Biochemist: The target is an ShKT domain-containing protein from Haemonchus placei: MYGIINKQPFSSATPCEDDPNTNCAKLKSKCSDHRYDDLLNNHCRKTCGRCDTLSTISACFDASNQCKEWNTNGFCNSTFYDEPFKKQYCAKTCSLC

The starting antibody Fv, with heavy (HC) and light (LC) chains each numbered sequentially, is: VH: QVQLKQSDAELVKPGASVKISCKASGYTSTNPVMHWVKQKPEQGLDWIGYIDLDDLTTKYNEKFKDKVTLTADKSSSTASMHLNSLTSEDSAVYFCKRWHNDTLYWGQGTTLTVSS VL: DILMTQSHKFMSTSVGDRVSITCKASQDILTFLAWYQQKPGRSPKVLIYSATNRQTGVPDRFTGSGSGTDFTLTISNVQSEDLTDYFCQQGYSAPFTFGVGTKLELK

The two are predicted to dock like this:
Amino acid sequence: MYGIINKQPFSSATPCEDDPNTNCAKLKSKCSDHRYDDLLNNHCRKTCGRCDTLSTISACFDASNQCKEWNTNGFCNSTFYDEPFKKQYCAKTCSLC
Amino acid sequence: QVQLKQSDAELVKPGASVKISCKASGYTSTNPVMHWVKQKPEQGLDWIGYIDLDDLTTKYNEKFKDKVTLTADKSSSTASMHLNSLTSEDSAVYFCKRWHNDTLYWGQGTTLTVSS
Amino acid sequence: DILMTQSHKFMSTSVGDRVSITCKASQDILTFLAWYQQKPGRSPKVLIYSATNRQTGVPDRFTGSGSGTDFTLTISNVQSEDLTDYFCQQGYSAPFTFGVGTKLELK
């Protein structure tokens, strides 16, 4: 049970702006293509109306420095820990980003 | 099906070195880490360390870092534990263990006897 | 190092009883706790992982509970084959330490 880790992250803190290094005007035709969701959610948020979504670019890291050690005991493949929990703590170690 | 087969029991003299091996066979494991555990007669279990068979990184329990060296051969899915400068305190059963999905597999154990 | 304490090295019980074996961690280990059964001359066998998950093939009379620092393995309707050794191990932080074990024996 995960009762002691009930602090929830805030929703998106990413600005409602396009990444100046991404040609979002050229990608506008892809705004409805789900294969581009990660790119657009992170880099073309204003152009594609993605400002209500969470950015994943800064979340591709482990929030705990123990993720590798947890995974040496089966953390990432355990059926006990659900995917949101694994992503919250060990997104990089479990390849969830 | 995953299976961990360890090398045969060893009887050795003090001061010698020994290599204990553990070969994984069956389906490819989703977790490349092989753990090693020591159990002395009538005593508990001590975690020795692990080796990652994909990138060969290791982690050691500090109490074994000067006694034990872990190696692996990725192509044969074999991990080896090298014990140096053996004394009677090293007499024990040694296990390898490896996680695959939600199942933990243990080797059959290798008995090491260090006899003066 | 995280110390894992099994307060009873020996416990007496009878076939058909309910028995609870405890394990206490010296710090919060969330649910990174496994329970093993070991019969003489055999390798340990995992019963419970992640504190509460029963390993496939383990009888449902074995139940794990707890989180944080206090963990319990409960055996309902004890069978004669259950009269052996039980160990906990934390998987939270290396070194991945074990409890000293609890031997369950006939009253």

Structural biologist: Every structure and binding outcome here is a computed prediction, not a measurement.

Biochemist: Which direction does predicted binding move with LC T31N, in CDR-L1?

Structural biologist: Nowhere; it stays flat. Threonine hydrogen-bonds to Y81 in a target loop, and asparagine does the same. One small polar side chain apparently stands in for the other, and the starting design remains the baseline.

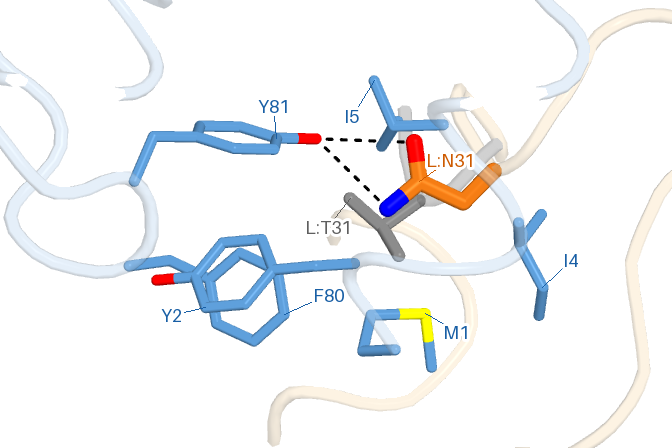
LC T31N near target F80, Y81 and N-terminal residues, with the old side chain gray, the new one orange and the target's residues blue. Here and below, any dashes link polar atoms that lie close in one sampled model; the description keeps to bonds found in a majority of the models.

Biochemist: What's the predicted outcome of LC A94Y, in CDR-L3?

Structural biologist: No meaningful shift. Alanine's backbone hydrogen bond to target E69 gives way to packing by tyrosine. The salt bridge from HC K59 to E69 also goes, as does the backbone bond from LC G91 to target N73. Meanwhile HC H35 and W99 gain hydrogen bonds to N73, and HC N31 switches from the target's N71 backbone to that of T72. Gains and losses seem to cancel, and alanine stays.

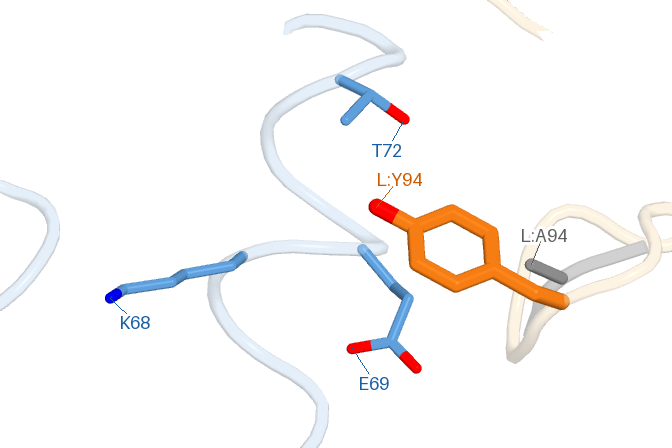
LC A94Y beside target K68, E69 and T72.

Biochemist: Claim: the LC D28V mutant, in CDR-L1, is predicted to bind better than the baseline. Agree or disagree?

Structural biologist: Disagree; it's about equal. Neither residue makes lasting contact with the target, which probably explains why trading a negative charge for a hydrophobic group matters so little. The baseline is unchanged.

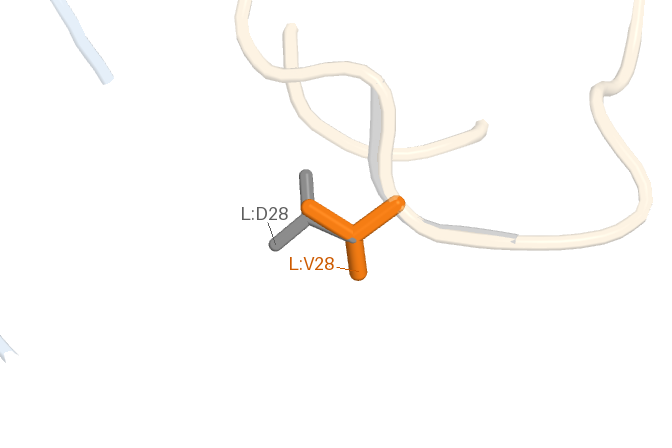
LC D28V, with the old binder overlaid on the new pose and no target residue near enough to draw.

Biochemist: Which way does modelled binding go with LC N53A, in CDR-L2?

Structural biologist: Upward, by a large margin, and this becomes the baseline. Both asparagine and alanine pack against F80 in a target loop, so the contacts alone don't explain the gain. One plausible reading is that a methyl group suits the aromatic ring better than an amide, which must shed water to sit there.

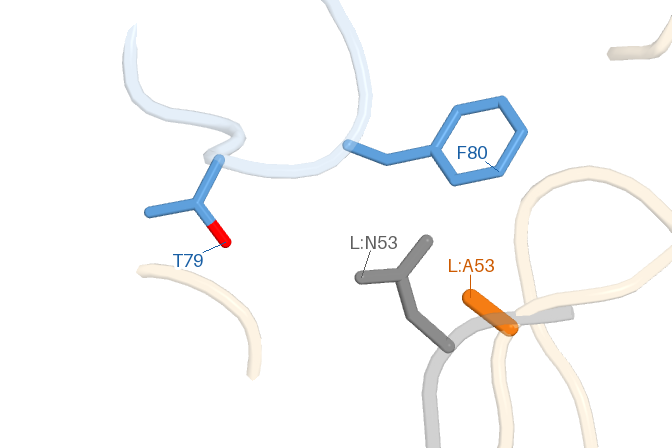
LC N53A beside target T79 and F80.

Biochemist: What's the computed binding outcome of LC F96Y, in CDR-L3?

Structural biologist: A reduction, so phenylalanine stays. Its ring rests against E69 on a target helix. Tyrosine instead hydrogen-bonds to E69, backbone included, and to target T72, while LC S93 loses its bond to target Q66. The new bonds may not repay the cost of burying a hydroxyl and disturbing the loop.

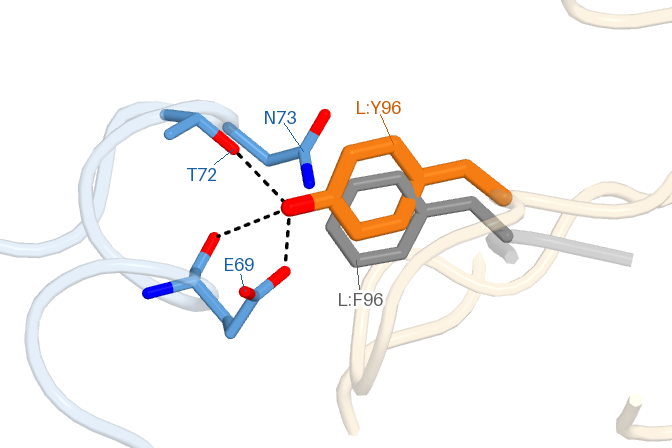
LC F96Y among target E69, T72 and N73.

Biochemist: Claim: the LC L30M mutant, in CDR-L1, beats the baseline in predicted binding. Agree or disagree?

Structural biologist: Agree, it's expected to bind better. Leucine packs against target W70, and methionine keeps that contact while also reaching target Y89. Its longer, flexible side chain seems well suited to spanning these aromatic rings, enough to outweigh losing the backbone bond from LC G91 to target N73. LC M30 joins A53 in the baseline.

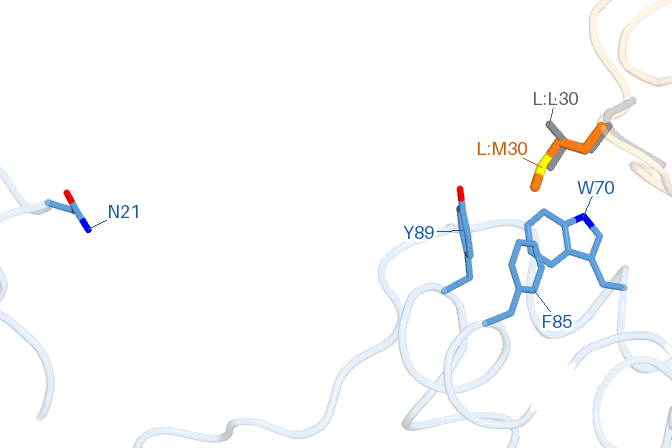
LC L30M with target N21, W70, F85 and Y89.

Biochemist: On that baseline, which direction does predicted binding move with LC F96Y?

Structural biologist: Downward again. Tyrosine once more replaces packing on target E69 with hydrogen bonds to E69 and T72, and LC S93 again lets go of target Q66. LC G91 regains its backbone bond to target N73, but that doesn't rescue the mutant. The same result in both backgrounds suggests the hydroxyl itself is unwelcome, and phenylalanine is retained.

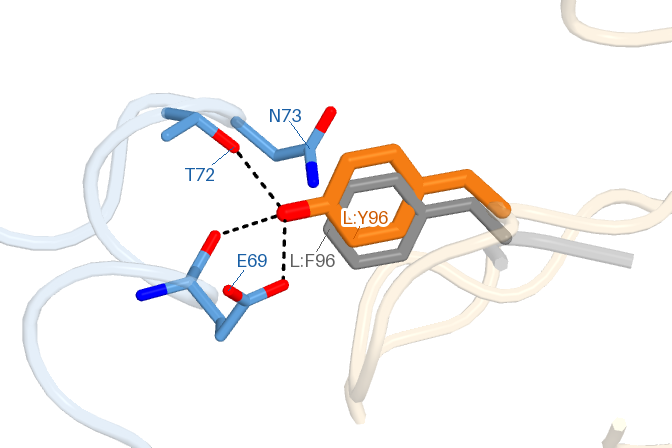
LC F96Y in the LC M30 background, with target E69, T72 and N73.

Biochemist: What's the modelled outcome of LC Y92R, in CDR-L3?

Structural biologist: Weaker binding, so tyrosine remains. Its ring lies against target Q66 and W70. Arginine keeps the backbone bond to W70 and hydrogen-bonds to Q66, but gives up the packing. Hydrogen bonds also vanish from HC D102 to target S78, LC S50 to target Y81 and LC S93 to Q66. A flexible, charged chain is probably a poor substitute for a flat ring on this helix.

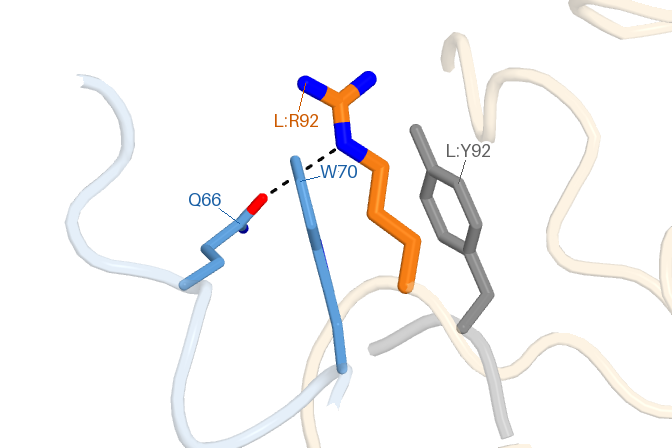
LC Y92R beside target Q66 and W70.

Biochemist: Claim: the HC T30R mutant, in CDR-H1, is a better predicted binder than the baseline. Agree or disagree?

Structural biologist: Disagree; the two come out about level. Threonine hydrogen-bonds to target N77 through its own backbone, whereas arginine only grazes N77. That bond seems to contribute little, and the baseline keeps threonine.

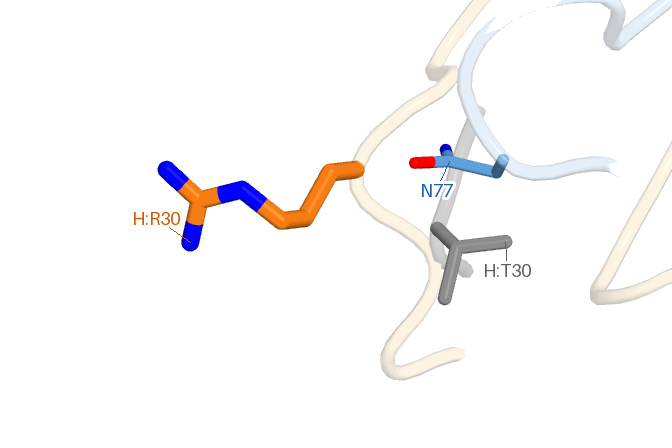
HC T30R near target N77, with the old binder overlaid on the new pose.

Biochemist: Which way does computed binding move with LC F32I, in CDR-L1?

Structural biologist: Sharply downward. Phenylalanine nestles against target W70, F75 and Y81, while isoleucine reaches only W70. LC M30 also loses target Y89, and HC D102 loses its bond to target S78. New packing of HC W99 on target G74 and new backbone bonds from LC G91 and Y92 don't compensate. This aromatic cluster appears to need a broad ring, beyond mere hydrophobicity, so phenylalanine stays.

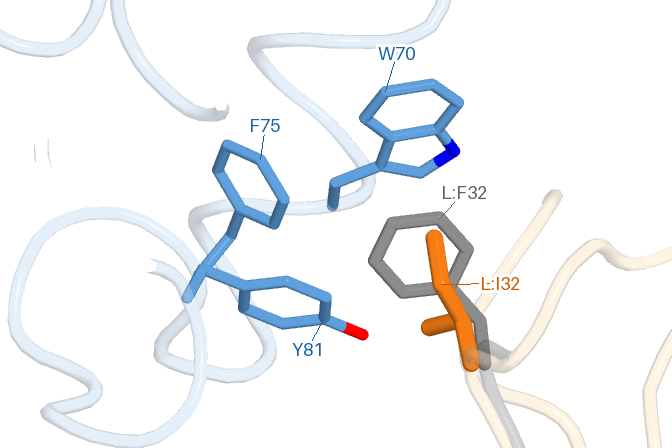
LC F32I with target W70, F75 and Y81.

Biochemist: What's the predicted binding outcome of LC T31S?

Structural biologist: A reduction. Serine has a hydroxyl too, yet it only brushes target Y81, and threonine's hydrogen bond is gone. Asparagine kept that bond and held level, so the bond is probably what counts. Serine may be too small and mobile to maintain it. Threonine is kept.

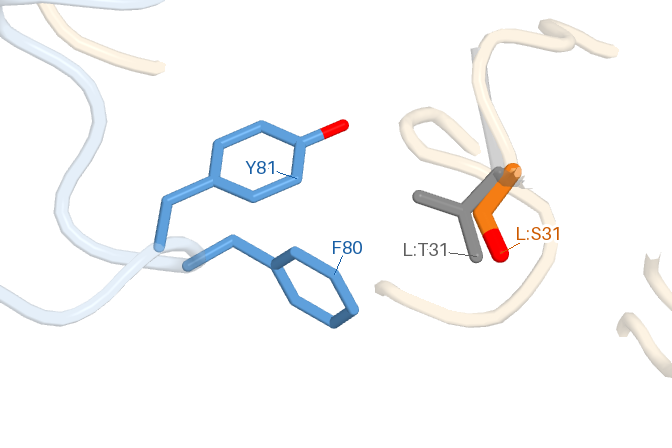
LC T31S beside target F80 and Y81.

Biochemist: Claim: the LC G91L mutant, in CDR-L3, is modelled to bind better than the baseline. Agree or disagree?

Structural biologist: Agree, the prediction improves. In the baseline, glycine makes only glancing contact with target E69, W70 and N73. Leucine packs against N73, and HC W99 gains a hydrogen bond to that same residue. Leucine likely fills space that glycine leaves empty and may steady N73 for its partner. LC L91 enters the baseline alongside M30 and A53.

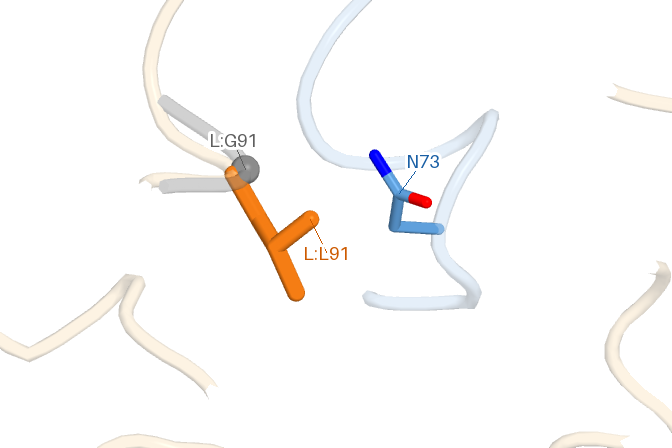
LC G91L beside target N73.

Biochemist: Which direction does predicted binding take with LC M30I?

Structural biologist: Downward. Isoleucine keeps target W70 and picks up target I5, but loses Y89. Leucine also misses Y89 and also trails methionine, so the reach of an unbranched chain looks like the advantage here. Methionine stays.

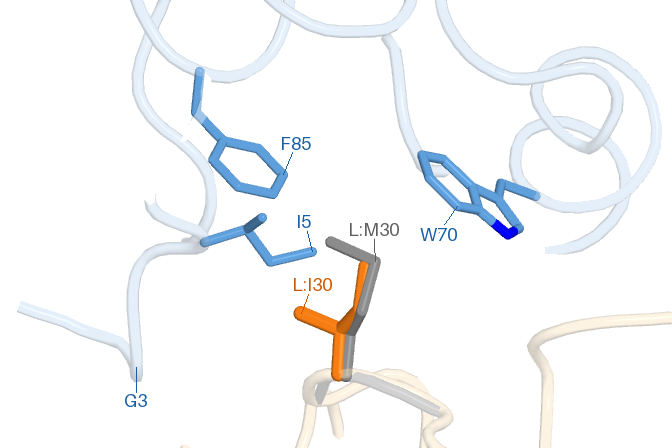
LC M30I with target G3, I5, W70 and F85, the old binder overlaid on the new pose.

Biochemist: What's the computed outcome of LC L91H?

Structural biologist: Weaker binding, so leucine is retained. Histidine still packs against target N73, and LC S93 even gains a hydrogen bond to target E69, so the contacts don't account for the drop. With glycine also behind leucine, I'd infer that the site prefers nonpolar bulk to either a gap or a polar ring.

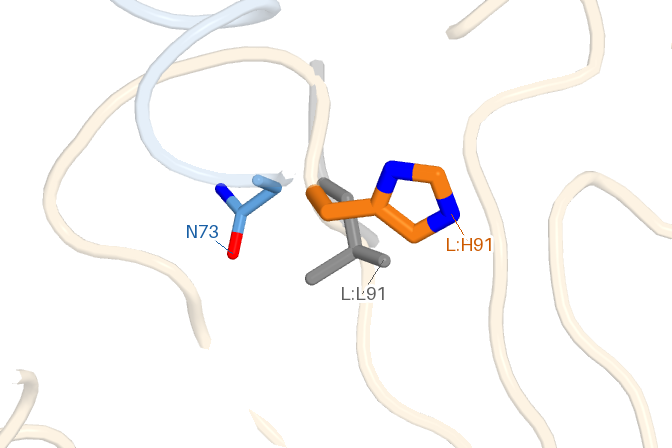
LC L91H beside target N73.

Biochemist: Claim: the LC A94T mutant outdoes the baseline in predicted binding. Agree or disagree?

Structural biologist: Disagree; it's roughly a tie. Threonine preserves alanine's backbone bond to target E69 and adds both packing and a side-chain hydrogen bond there. Glutamate is well hydrated, so the new bond may merely replace one to water. As with tyrosine, a larger side chain brings no clear benefit, and alanine stays.

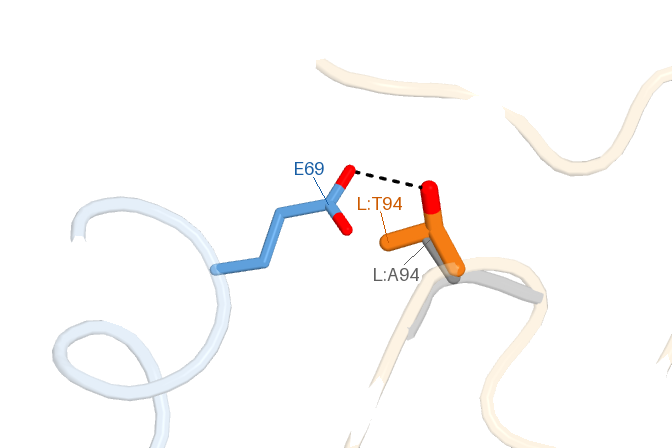
LC A94T beside target E69.

Biochemist: Which direction does modelled binding move with HC T30D?

Structural biologist: Nowhere to speak of. Aspartate bonds to target N77 through its side chain, replacing threonine's backbone bond, and LC S93 gains a bond to target E69. Neutral, positive and negative residues all fare alike here, suggesting a tolerant edge of the interface. The baseline stands.

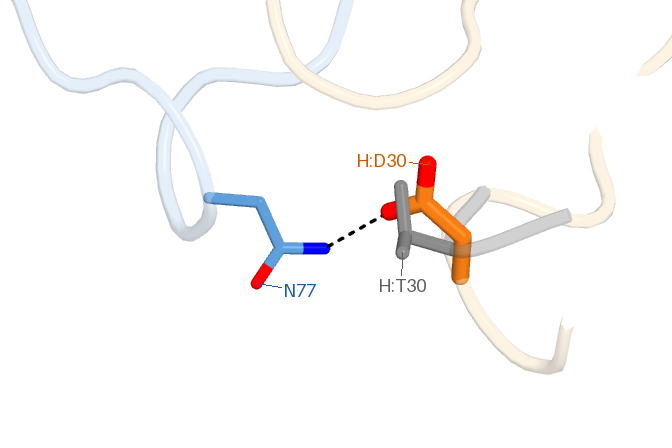
HC T30D near target N77, with the old binder overlaid on the new pose.

Biochemist: Which design comes out best overall?

Structural biologist: The one carrying LC L30M/N53A/G91L. It is predicted to bind far better than the starting design, with a confidently modelled interface. Its sequence is: VH: QVQLKQSDAELVKPGASVKISCKASGYTSTNPVMHWVKQKPEQGLDWIGYIDLDDLTTKYNEKFKDKVTLTADKSSSTASMHLNSLTSEDSAVYFCKRWHNDTLYWGQGTTLTVSS VL: DILMTQSHKFMSTSVGDRVSITCKASQDIMTFLAWYQQKPGRSPKVLIYSATARQTGVPDRFTGSGSGTDFTLTISNVQSEDLTDYFCQQLYSAPFTFGVGTKLELK

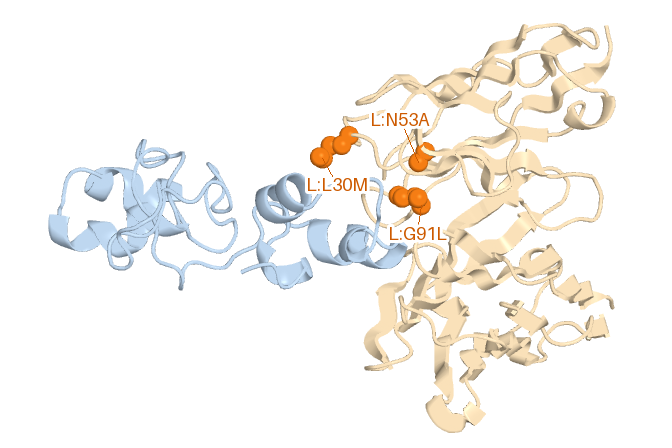
The final complex, with the target pale blue, the binder pale orange and the side chains that differ from the start as orange spheres.

Biochemist: So what does this target want from a binder?

Structural biologist: The predictions favor well-fitted, largely nonpolar packing by the light chain. That means an aromatic ring at LC 32 against target W70, F75 and Y81, tyrosine at LC 92 against Q66 and W70, and phenylalanine at LC 96 against E69. Around these, they favor long, flexible methionine at LC 30 spanning target W70 and Y89, small alanine at LC 53 against F80, and leucine at LC 91 against N73. LC 31 does best with a polar side chain that holds its bond to target Y81.

On the heavy chain, V33, H35 and Y50 surround target T72, W99 engages N73, D102 meets S78 and T79, and K59 pairs with E69. None of those is mutated here, so their importance is inferred from contacts alone. LC 28, LC 94 and HC 30 tolerate the mutations tried, without gain.

The predictions argue against branched side chains at LC 30, losing the ring at LC 32, shrinking LC 31 to serine, and adding polarity or charge at LC 91, 92 or 96, even when it brings new hydrogen bonds.